The binder covers a largely acidic surface of helices and loops, interspersed with hydrophobic side chains, on a PqqD family protein from an Omnitrophica bacterium. All structures and binding effects are predicted computationally, not measured.

The target sequence is MSPDLFQAKISRNPKVAWQKIEDKIVAVHPEKRRIHIIYDSGVSIWEALAKPKRFEEIVDFILEDYEVGENIVNKDVGNFLKVLKDKELISLEE

The starting antibody Fv is VH: QVQLVQSGAEVKKPGASVKVSCKASGYTFTRYYMHWVRQAPGQGLEYMGWIKPGNGGTNYAQKFQGRVTMTRDTSISTVYMEVRRLRSDDTAVYYCATVVKRQRVWGQGTLVTVSS VL: DIVMTQSPSSLSASVGDRVTITCRASQNVRNYLHWYQHEPGKAPKLLIYAASKLAGGVTSRFSGSGSGTDFTLTISTLQPEDFATYYCLQSRFSPLTFGGGTKVDIK

Co-folded model of the target and the binder:
């Protein structure tokens, strides 16, 4: 768990090509040419990043659709953002 | 159009189990959570818990922990809710519900009657 | 579990009356508070979500206010179809919890 996730402004990596197909996100890393599939509730997290957001703003965006409790959403969003960061699909500023 | 269709009414004896189904259509079944709510005659709405169909994860209200099990079959977009060790005060209308892009959709309800 | 205390439990009102129903949460639920209208034999109907936002297709006679722990549903001019039971629901904490309900009866 990185402190940067709670304090940074998070955005989609603008160099990643992506497309929504059958309610999944297909993303291609520009330099590694690896294909990444975002599915299920991860699609909602990707959609939240249509504009840059801080972690708590992403959680609030998700809670409007996923009425399942803040503690559950915090954990799921945090874990998924780590995966996106490791795959270089998002960037953190500040 | 998002739609939830539940199985029909059931009559059970105390001590038995009941399993109610909820078939979803019109949205990506595995992307959104499914909730269960009940209302006993003359009583208020009572939240039972949720299931996440994508991975089968569940969360139950404390009153139902240990007696209620929620499952799903993603191949037919269906959620099941089972109540074990039924008592007369489990007589109620049981609803499934979901939230899809801020749209709240409810099943038609399933009456479960528990009588000796 | 979060306790949602709803007041009054019932009230009698006439068509045209202004009706106010309150809901208090045992902990801060921010704006994750929703209002439902319910008639026996029908599915509950969402009226207000996120404390104050009007659900699609719902008449503007309904309004919601509050944040944190104290919330209010207001029916500005009661109509015959508004005689029902009203429930608040919090979704900040799992498990979700309903208020006890407020039955609005014809006077």
């Amino acid at each position: 768990m990185s402190p940067d996730l709670f304090q940074a402004k998070i955005s989609r990596n603008p160099k990643v090509a992506w497309q929504k197909i059958e309610d999944k996100i297909v993303a291609v890393h520009p330099e590694k040419r690896r294909i990444h599939i975002i599915y299920d509730s991860g699609v909602s997290i990707w959609e939240a990043l249509a504009k840059p957001k801080r972690f708590e703003e992403i959680v609030d965006f998700i809670l409007e659709d996923y009425e399942v409790g803040e503690n559950i959403v915090n954990k799921d969003v945090g874990n998924f953002l780590k995966v996106l960061k490791d795959k270089e699909l998002i960037s953190l500023e500040e | 159009q998002v739609q939830l269709v539940q199985s029909g009414a059931e009559v059970k004896k105390p001590g038995a189990s009941v399993k109610v189904s909820c078939k979803a259509s019109g949205y990506t079944f595995t992307r959104y959570y499914m909730h269960w709510v009940r209302q006993a005659p003359g009583q208020g709405l009572e939240y039972m818990g949720w299931i996440k169909p994508g991975n089968g994860g569940t969360n139950y209200a404390q009153k139902f922990q240990g007696r209620v099990t929620m499952t799903r079959d993603t191949s037919i977009s269906t959620v099941y809710m089972e109540v074990r060790r039924l008592r007369s005060d489990d007589t109620a209308v049981y609803y499934c519900a979901t939230v899809v892009k801020r749209q709240r959709v409810w099943g038609q309800g399933t009456l479960v009657t528990v009588s000796s | 579990d979060i306790v949602m205390t709803q007041s009054p439990s019932s009230l009698s009102a006439s068509v045209g009356d202004r009706v106010t129903i309150t809901c208090r949460a045992s902990q801060n639920v921010r704006n994750y508070l929703h209002w439902y209208q319910h008639e026996p034999g029908k599915a509950p109907k969402l009226l207000i979500y996120a404390a104050s936002k009007l659900a699609g297709g719902v008449t503007s006679r309904f309004s919601g206010s509050g944040s944190g722990t104290d919330f209010t549903l207001t029916i500005s001019t009661l109509q015959p179809e508004d005689f029902a039971t009203y429930y608040c629901l919090q979704s900040r904490f799992s498990p979700l919890t309903f208020g006890g309900g407020t039955k609005v009866d014809i006077k």

Numbering is sequential along each chain. Binder residues are marked VH or VL, and unmarked residues belong to the target. Each round modifies the template, the best design so far.

The first round changes VL Y to F at position 32, S to E at 91 and L to N at 96. The tyrosine hydrogen-bonds to D60 and contacts L63, the serine touches E67, and the leucine meets E67 and V68. These changes are predicted to compromise affinity severely and are discarded. The pose shifts, VL F32 loses the hydrogen bond, and VL N96 bonds to the E67 backbone. VL E91 lies against E67, making charge repulsion a plausible cause.

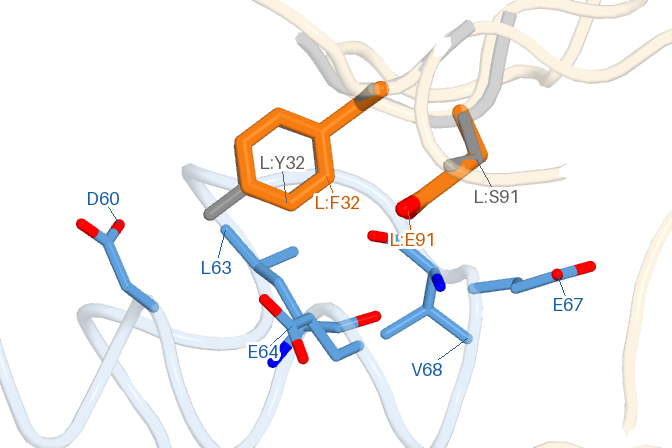
VL S to E at 91 and Y to F at 32 are shown with D60, L63, E64, E67 and V68, old side chains gray, new ones orange and target residues blue. In every panel, a dashed line is a polar contact in that particular model; the text follows the consensus of the predictions, so the two can differ.

Consider next VH R to N at position 31 and V to R at 99, with VL S to T at 91. The CDR-H1 arginine forms salt bridges with D23 and E47 and hydrogen-bonds to S44; the valine touches D65 and E67, and the serine E67. Predicted binding worsens, so the template stands. VH N31 lacks those bridges, and although VH R99 pairs with E67, VH R102 loses its bridge to E64. One new ion pair probably cannot repay these losses.

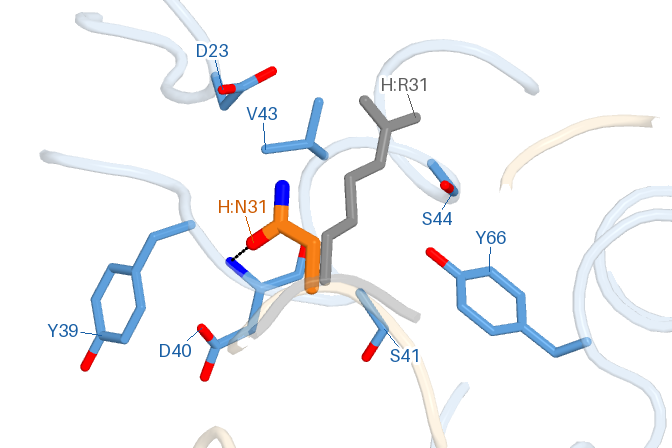
VH R to N at 31 is shown with D23, D40, S44 and Y66.

Round three changes VL R to W at position 30, which bridges D60 and E70, and H to T at 34, which packs against and hydrogen-bonds to E67. The computed call is worse, and neither is kept. VL W30 rests on E70 without charge pairing, while VL T34 retains only the hydrogen bond. Either change could be responsible.

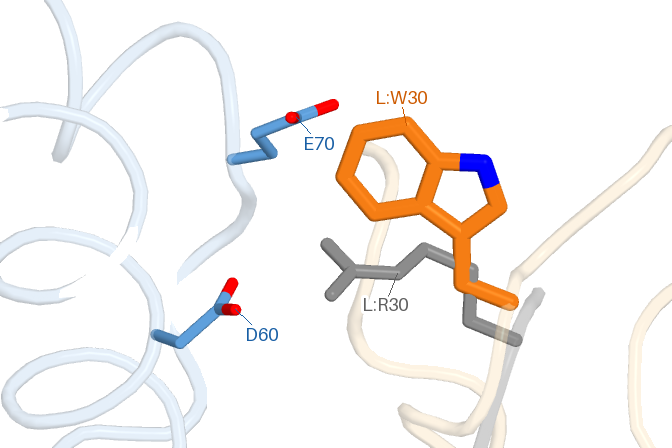
VL R to W at 30 is shown with D60 and E70.

In CDR-L3, round four changes VL S to F at position 91, beside E67, and L to N at 96, against E67 and V68. Modelled binding improves, and this design becomes the template. VL F91 reaches L63 and forms a backbone hydrogen bond with G69, while VL N96 and VH H35 bond to the backbones of E67 and Y66, respectively. Added packing and backbone pairing likely help. The same asparagine appears in round one, which points to glutamate at VL 91 as a liability there.

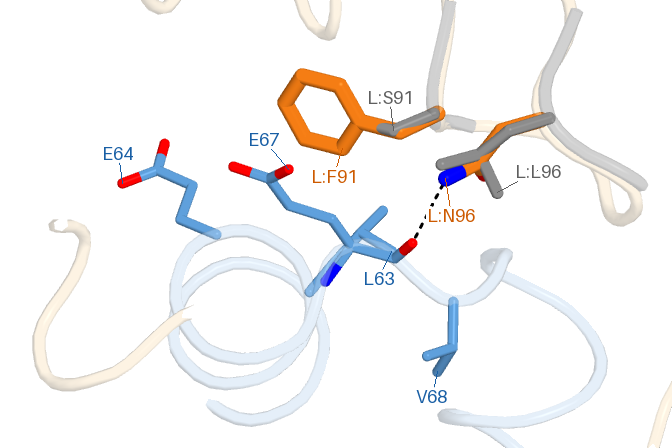
VL S to F at 91 and L to N at 96 are shown with L63, E64, E67 and V68.

Round five changes VH W to I at position 50 and K to D at 52, with VL H to Y at 34. The tryptophan covers V68 and I72, the lysine engages S41 and D76, and the histidine hydrogen-bonds to E67. The combination is expected to compromise affinity greatly and is dropped. VH I50 reaches only V68, VH D52 has no stable partner, and VL Y34 loses the hydrogen bond. Reduced hydrophobic cover and a lost salt bridge probably compound each other.

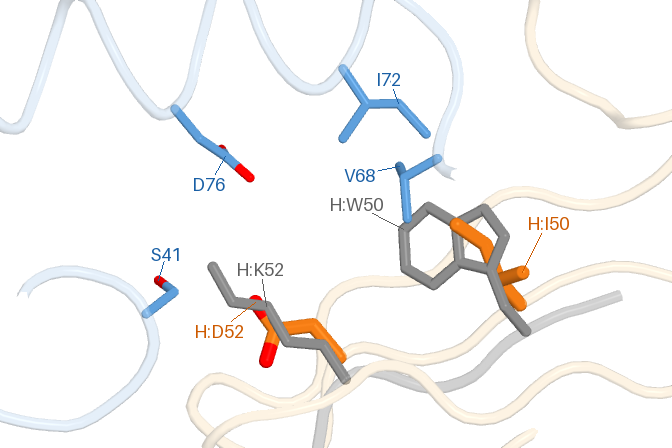
VH W to I at 50 and K to D at 52 are shown with S41, V68, I72 and D76.

Now consider VL R to L at position 30 alone, replacing the partner of D60 and E70. It leaves predicted binding about the same, and the template is retained. The leucine only grazes E70, so these salt bridges seem dispensable, perhaps because water competes for the charges. Round three's decline may therefore stem from the bulky tryptophan or from VL T34.

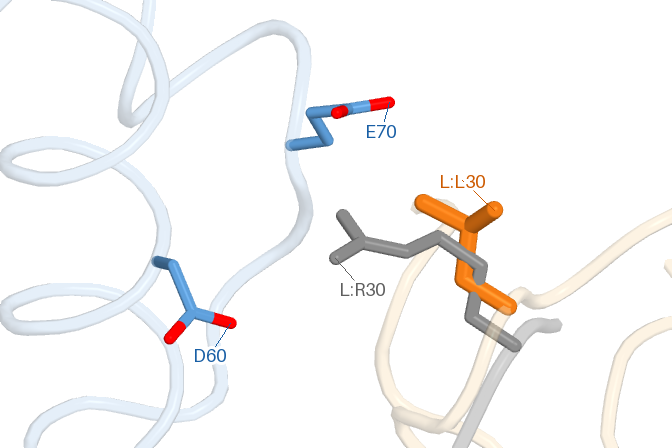
VL R to L at 30 is shown with D60 and E70.

Round seven changes VH R to T at position 31 and G to D at 54, with VL Y to I at 32. The arginine bridges D23 and E47, the glycine lies lightly against D40, and the tyrosine engages D60 and L63. The prediction is far worse, and all are discarded. VH T31 touches only D40, VH D54 brings negative charge near that same aspartate, and VL I32 trades D60 for E70. Removing a base while adding an acid likely suits this acidic patch poorly.

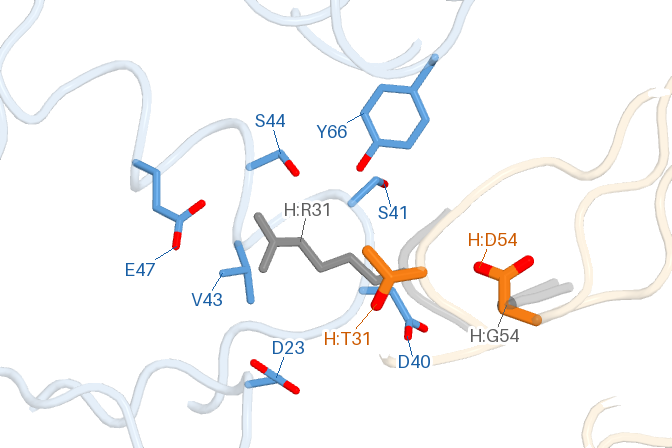
VH R to T at 31 and G to D at 54 are shown with D23, D40, S44 and E47.

Round eight changes VH T to F at position 30, a hydrogen-bond partner of D40, and W to M at 50, over V68 and I72. Computed binding deteriorates sharply versus the template, which stays. VH F30 scarcely meets D40, VH M50 misses I72, and VH K52 loses its bridge to D76. As in round five, a smaller side chain may cover this hydrophobic patch inadequately, although neither round isolates it.

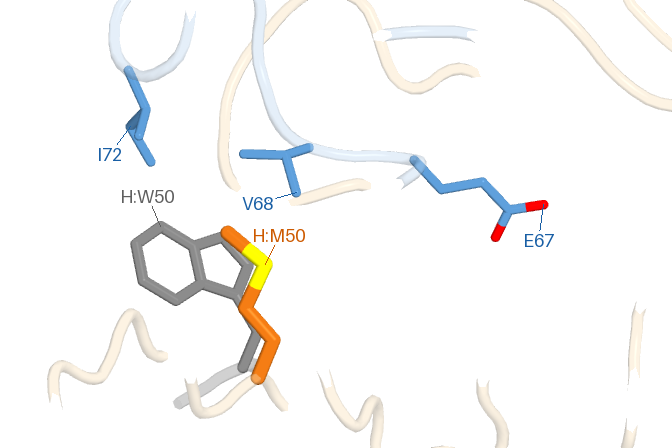
VH W to M at 50 is shown with E67, V68 and I72.

Round nine changes VH Y to L at position 32, which rests against Y66. This is predicted to compromise affinity and is not kept. Leucine still contacts Y66, but the backbone bond between VL F91 and G69 disappears. The local contacts explain little; an aromatic ring may simply fit Y66 better.

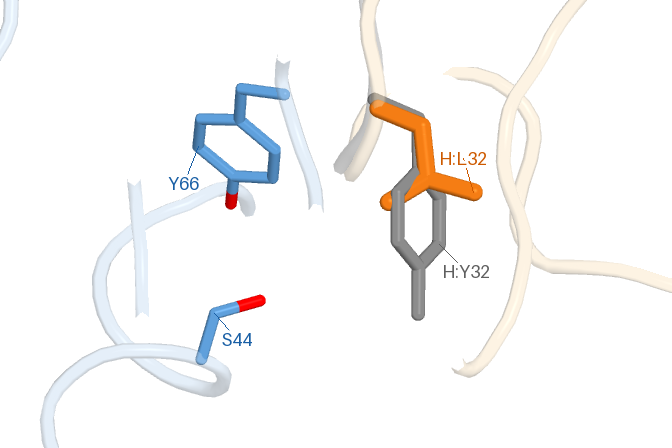
VH Y to L at 32 is shown with S44 and Y66.

Consider then VL Y to F at position 32, where tyrosine hydrogen-bonds to D60 and packs against D60 and L63. Predicted binding improves, and the change enters the template. Phenylalanine gives up the hydrogen bond but keeps the packing and adds E64. The ring apparently matters more than the hydroxyl, which may cost more to desolvate than its bond returns. Round one's decline had concealed a useful change.

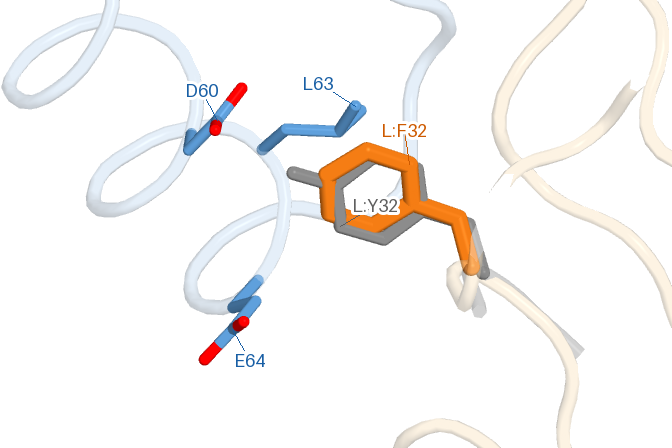
VL Y to F at 32 is shown with D60, L63 and E64.

Round eleven changes VH Y to S at position 33, which contacts Y66, V68 and D76, and VL F to I at 91, which meets L63, E67 and G69. The computed verdict is worse, leaving the template in place. VH S33 only brushes the target, and VL I91 keeps its packing partners but loses the G69 backbone bond. Diminished cover of Y66 and V68 is one likely cost.

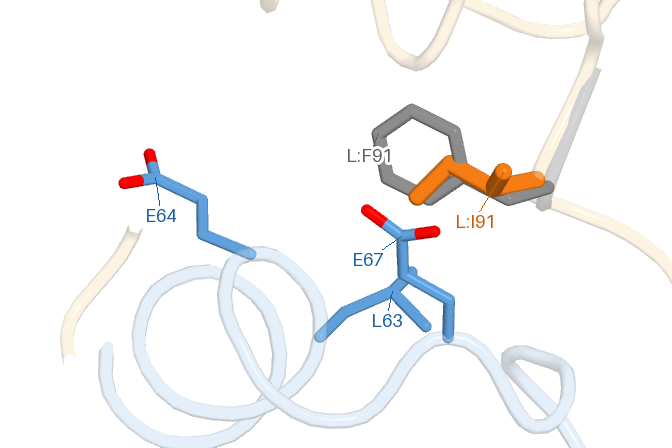
VL F to I at 91 is shown with L63, E64 and E67.

Round twelve changes VH Y to V at position 33, over Y66 and V68, with VL F to L at 32 and F to Y at 91, whose rings both touch L63. Modelled binding holds steady, and the template is retained. VH V33 still packs against Y66 and V68, VL L32 keeps only L63, and VL Y91 only E67. Valine may preserve hydrophobic contact that serine could not, though gains and losses could also cancel.

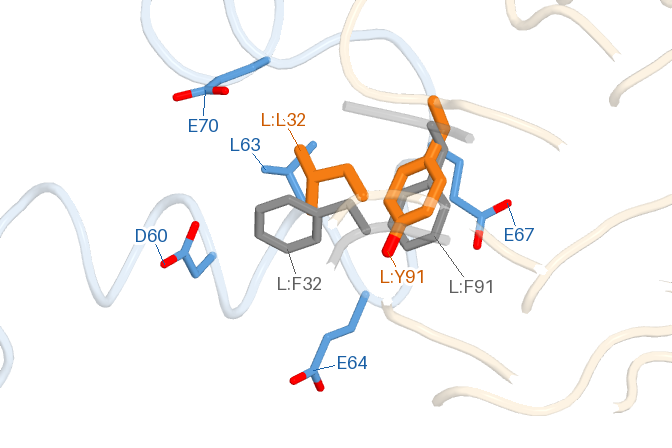
VL F to Y at 91 and F to L at 32 are shown with D60, L63, E64, E67 and E70.

Round thirteen changes VH T to R at position 30, P to A at 53 and G to E at 57. Only the threonine has a steady contact, its hydrogen bond to D40. The changes are predicted to boost affinity, and all are carried forward. VH R30 forms a salt bridge with D40, and VH W50 gains a bond to the V68 backbone. VH A53 makes no lasting contact, while VH E57 sits near the like-charged D76. The new ion pair is a plausible, though unisolated, source of the gain.

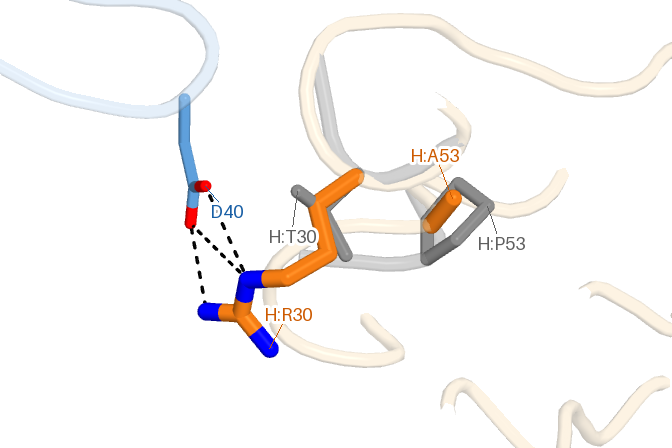
VH T to R at 30 and P to A at 53 are shown with D40.

Consider VH R to H at position 30, with VL F to I at 32 and S to M at 94. The arginine bridges D40, the phenylalanine spans D60, L63 and E64, and the serine skims V68 and G69. Expected binding worsens greatly, and the set is dropped. VH H30 loses the bridge, and VL I32 contacts L63 and E70, as in round seven. VL M94 packs against V68 and G69, apparently without offsetting the losses.

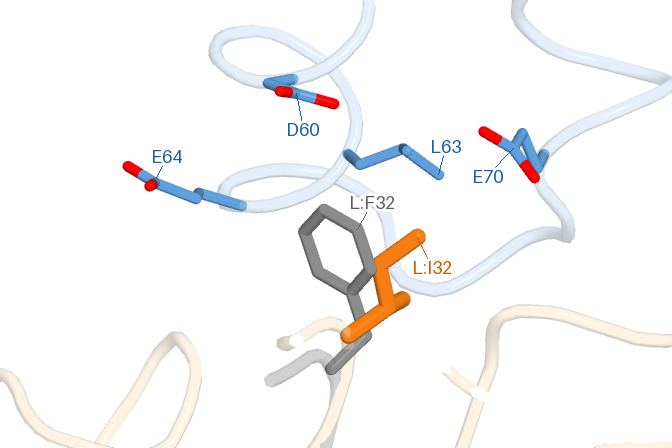
VL F to I at 32 is shown with D60, L63, E64 and E70.

Round fifteen changes VH R to N at position 30 and V to Y at 99, with VL R to N at 92. The arginines pair with D40 and E70, respectively, and the valine touches E67. The computed call is far worse, and the template stands. Both salt bridges vanish, although VL N92 keeps the backbone bond to E70. VH Y99 spreads across E64, D65 and E67, but neutral bulk probably substitutes poorly for charge pairing.

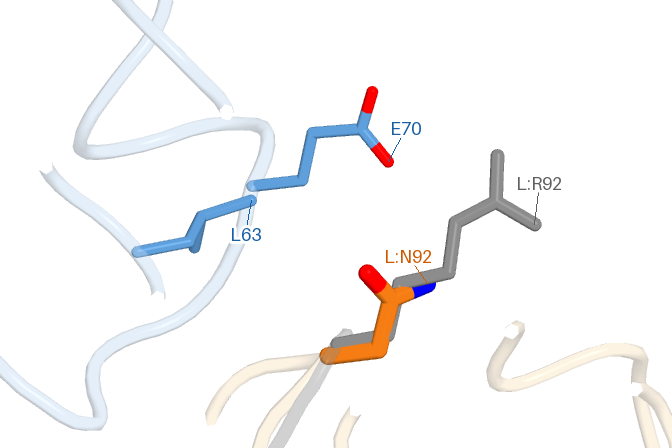
VL R to N at 92 is shown with L63 and E70.

The best design is thus that of round thirteen, combining VH R30, A53 and E57 with VL F32, F91 and N96. It is predicted to bind far better than the start, with a confidently modelled interface.

Its sequence is VH: QVQLVQSGAEVKKPGASVKVSCKASGYTFRRYYMHWVRQAPGQGLEYMGWIKAGNGETNYAQKFQGRVTMTRDTSISTVYMEVRRLRSDDTAVYYCATVVKRQRVWGQGTLVTVSS VL: DIVMTQSPSSLSASVGDRVTITCRASQNVRNFLHWYQHEPGKAPKLLIYAASKLAGGVTSRFSGSGSGTDFTLTISTLQPEDFATYYCLQFRFSPNTFGGGTKVDIK

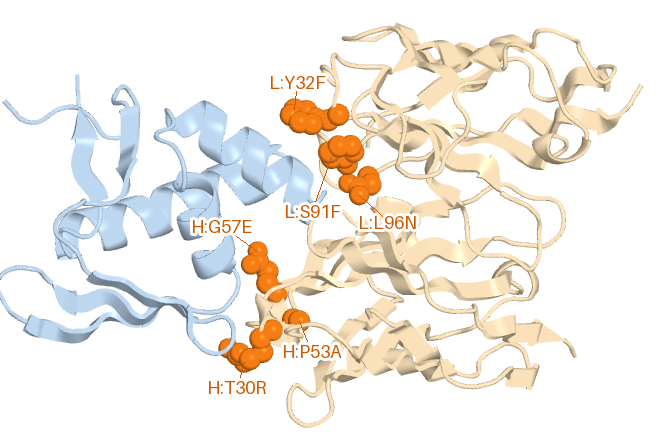
The final complex is shown with the target pale blue, the binder pale orange and side chains differing from the start as orange spheres.

The predictions favor positive side chains facing this target's acids: VH R30 at D40, VH R31 at D23 and E47, VH K52 at D76 and VL R92 at E70. VH R102 and R104, never varied, pair with E64, D65 and E67, whereas the charge at VL 30 appears optional. Aromatic rings suit the hydrophobic patches, with VH Y32 on Y66, VH W50 over V68 and I72, and VL F32 and F91 around L63; VH 33 seems to need at least modest hydrophobic bulk. VL H34 and N96 supply hydrogen bonds to E67.

Although much of the evidence comes from combined changes, the predictions disfavor removing the CDR-H1 arginines, shrinking VH W50, placing isoleucine at VL 32, and setting acids beside D40 or E67. The tolerated VH E57 suggests that the cost of a like charge depends on where it sits.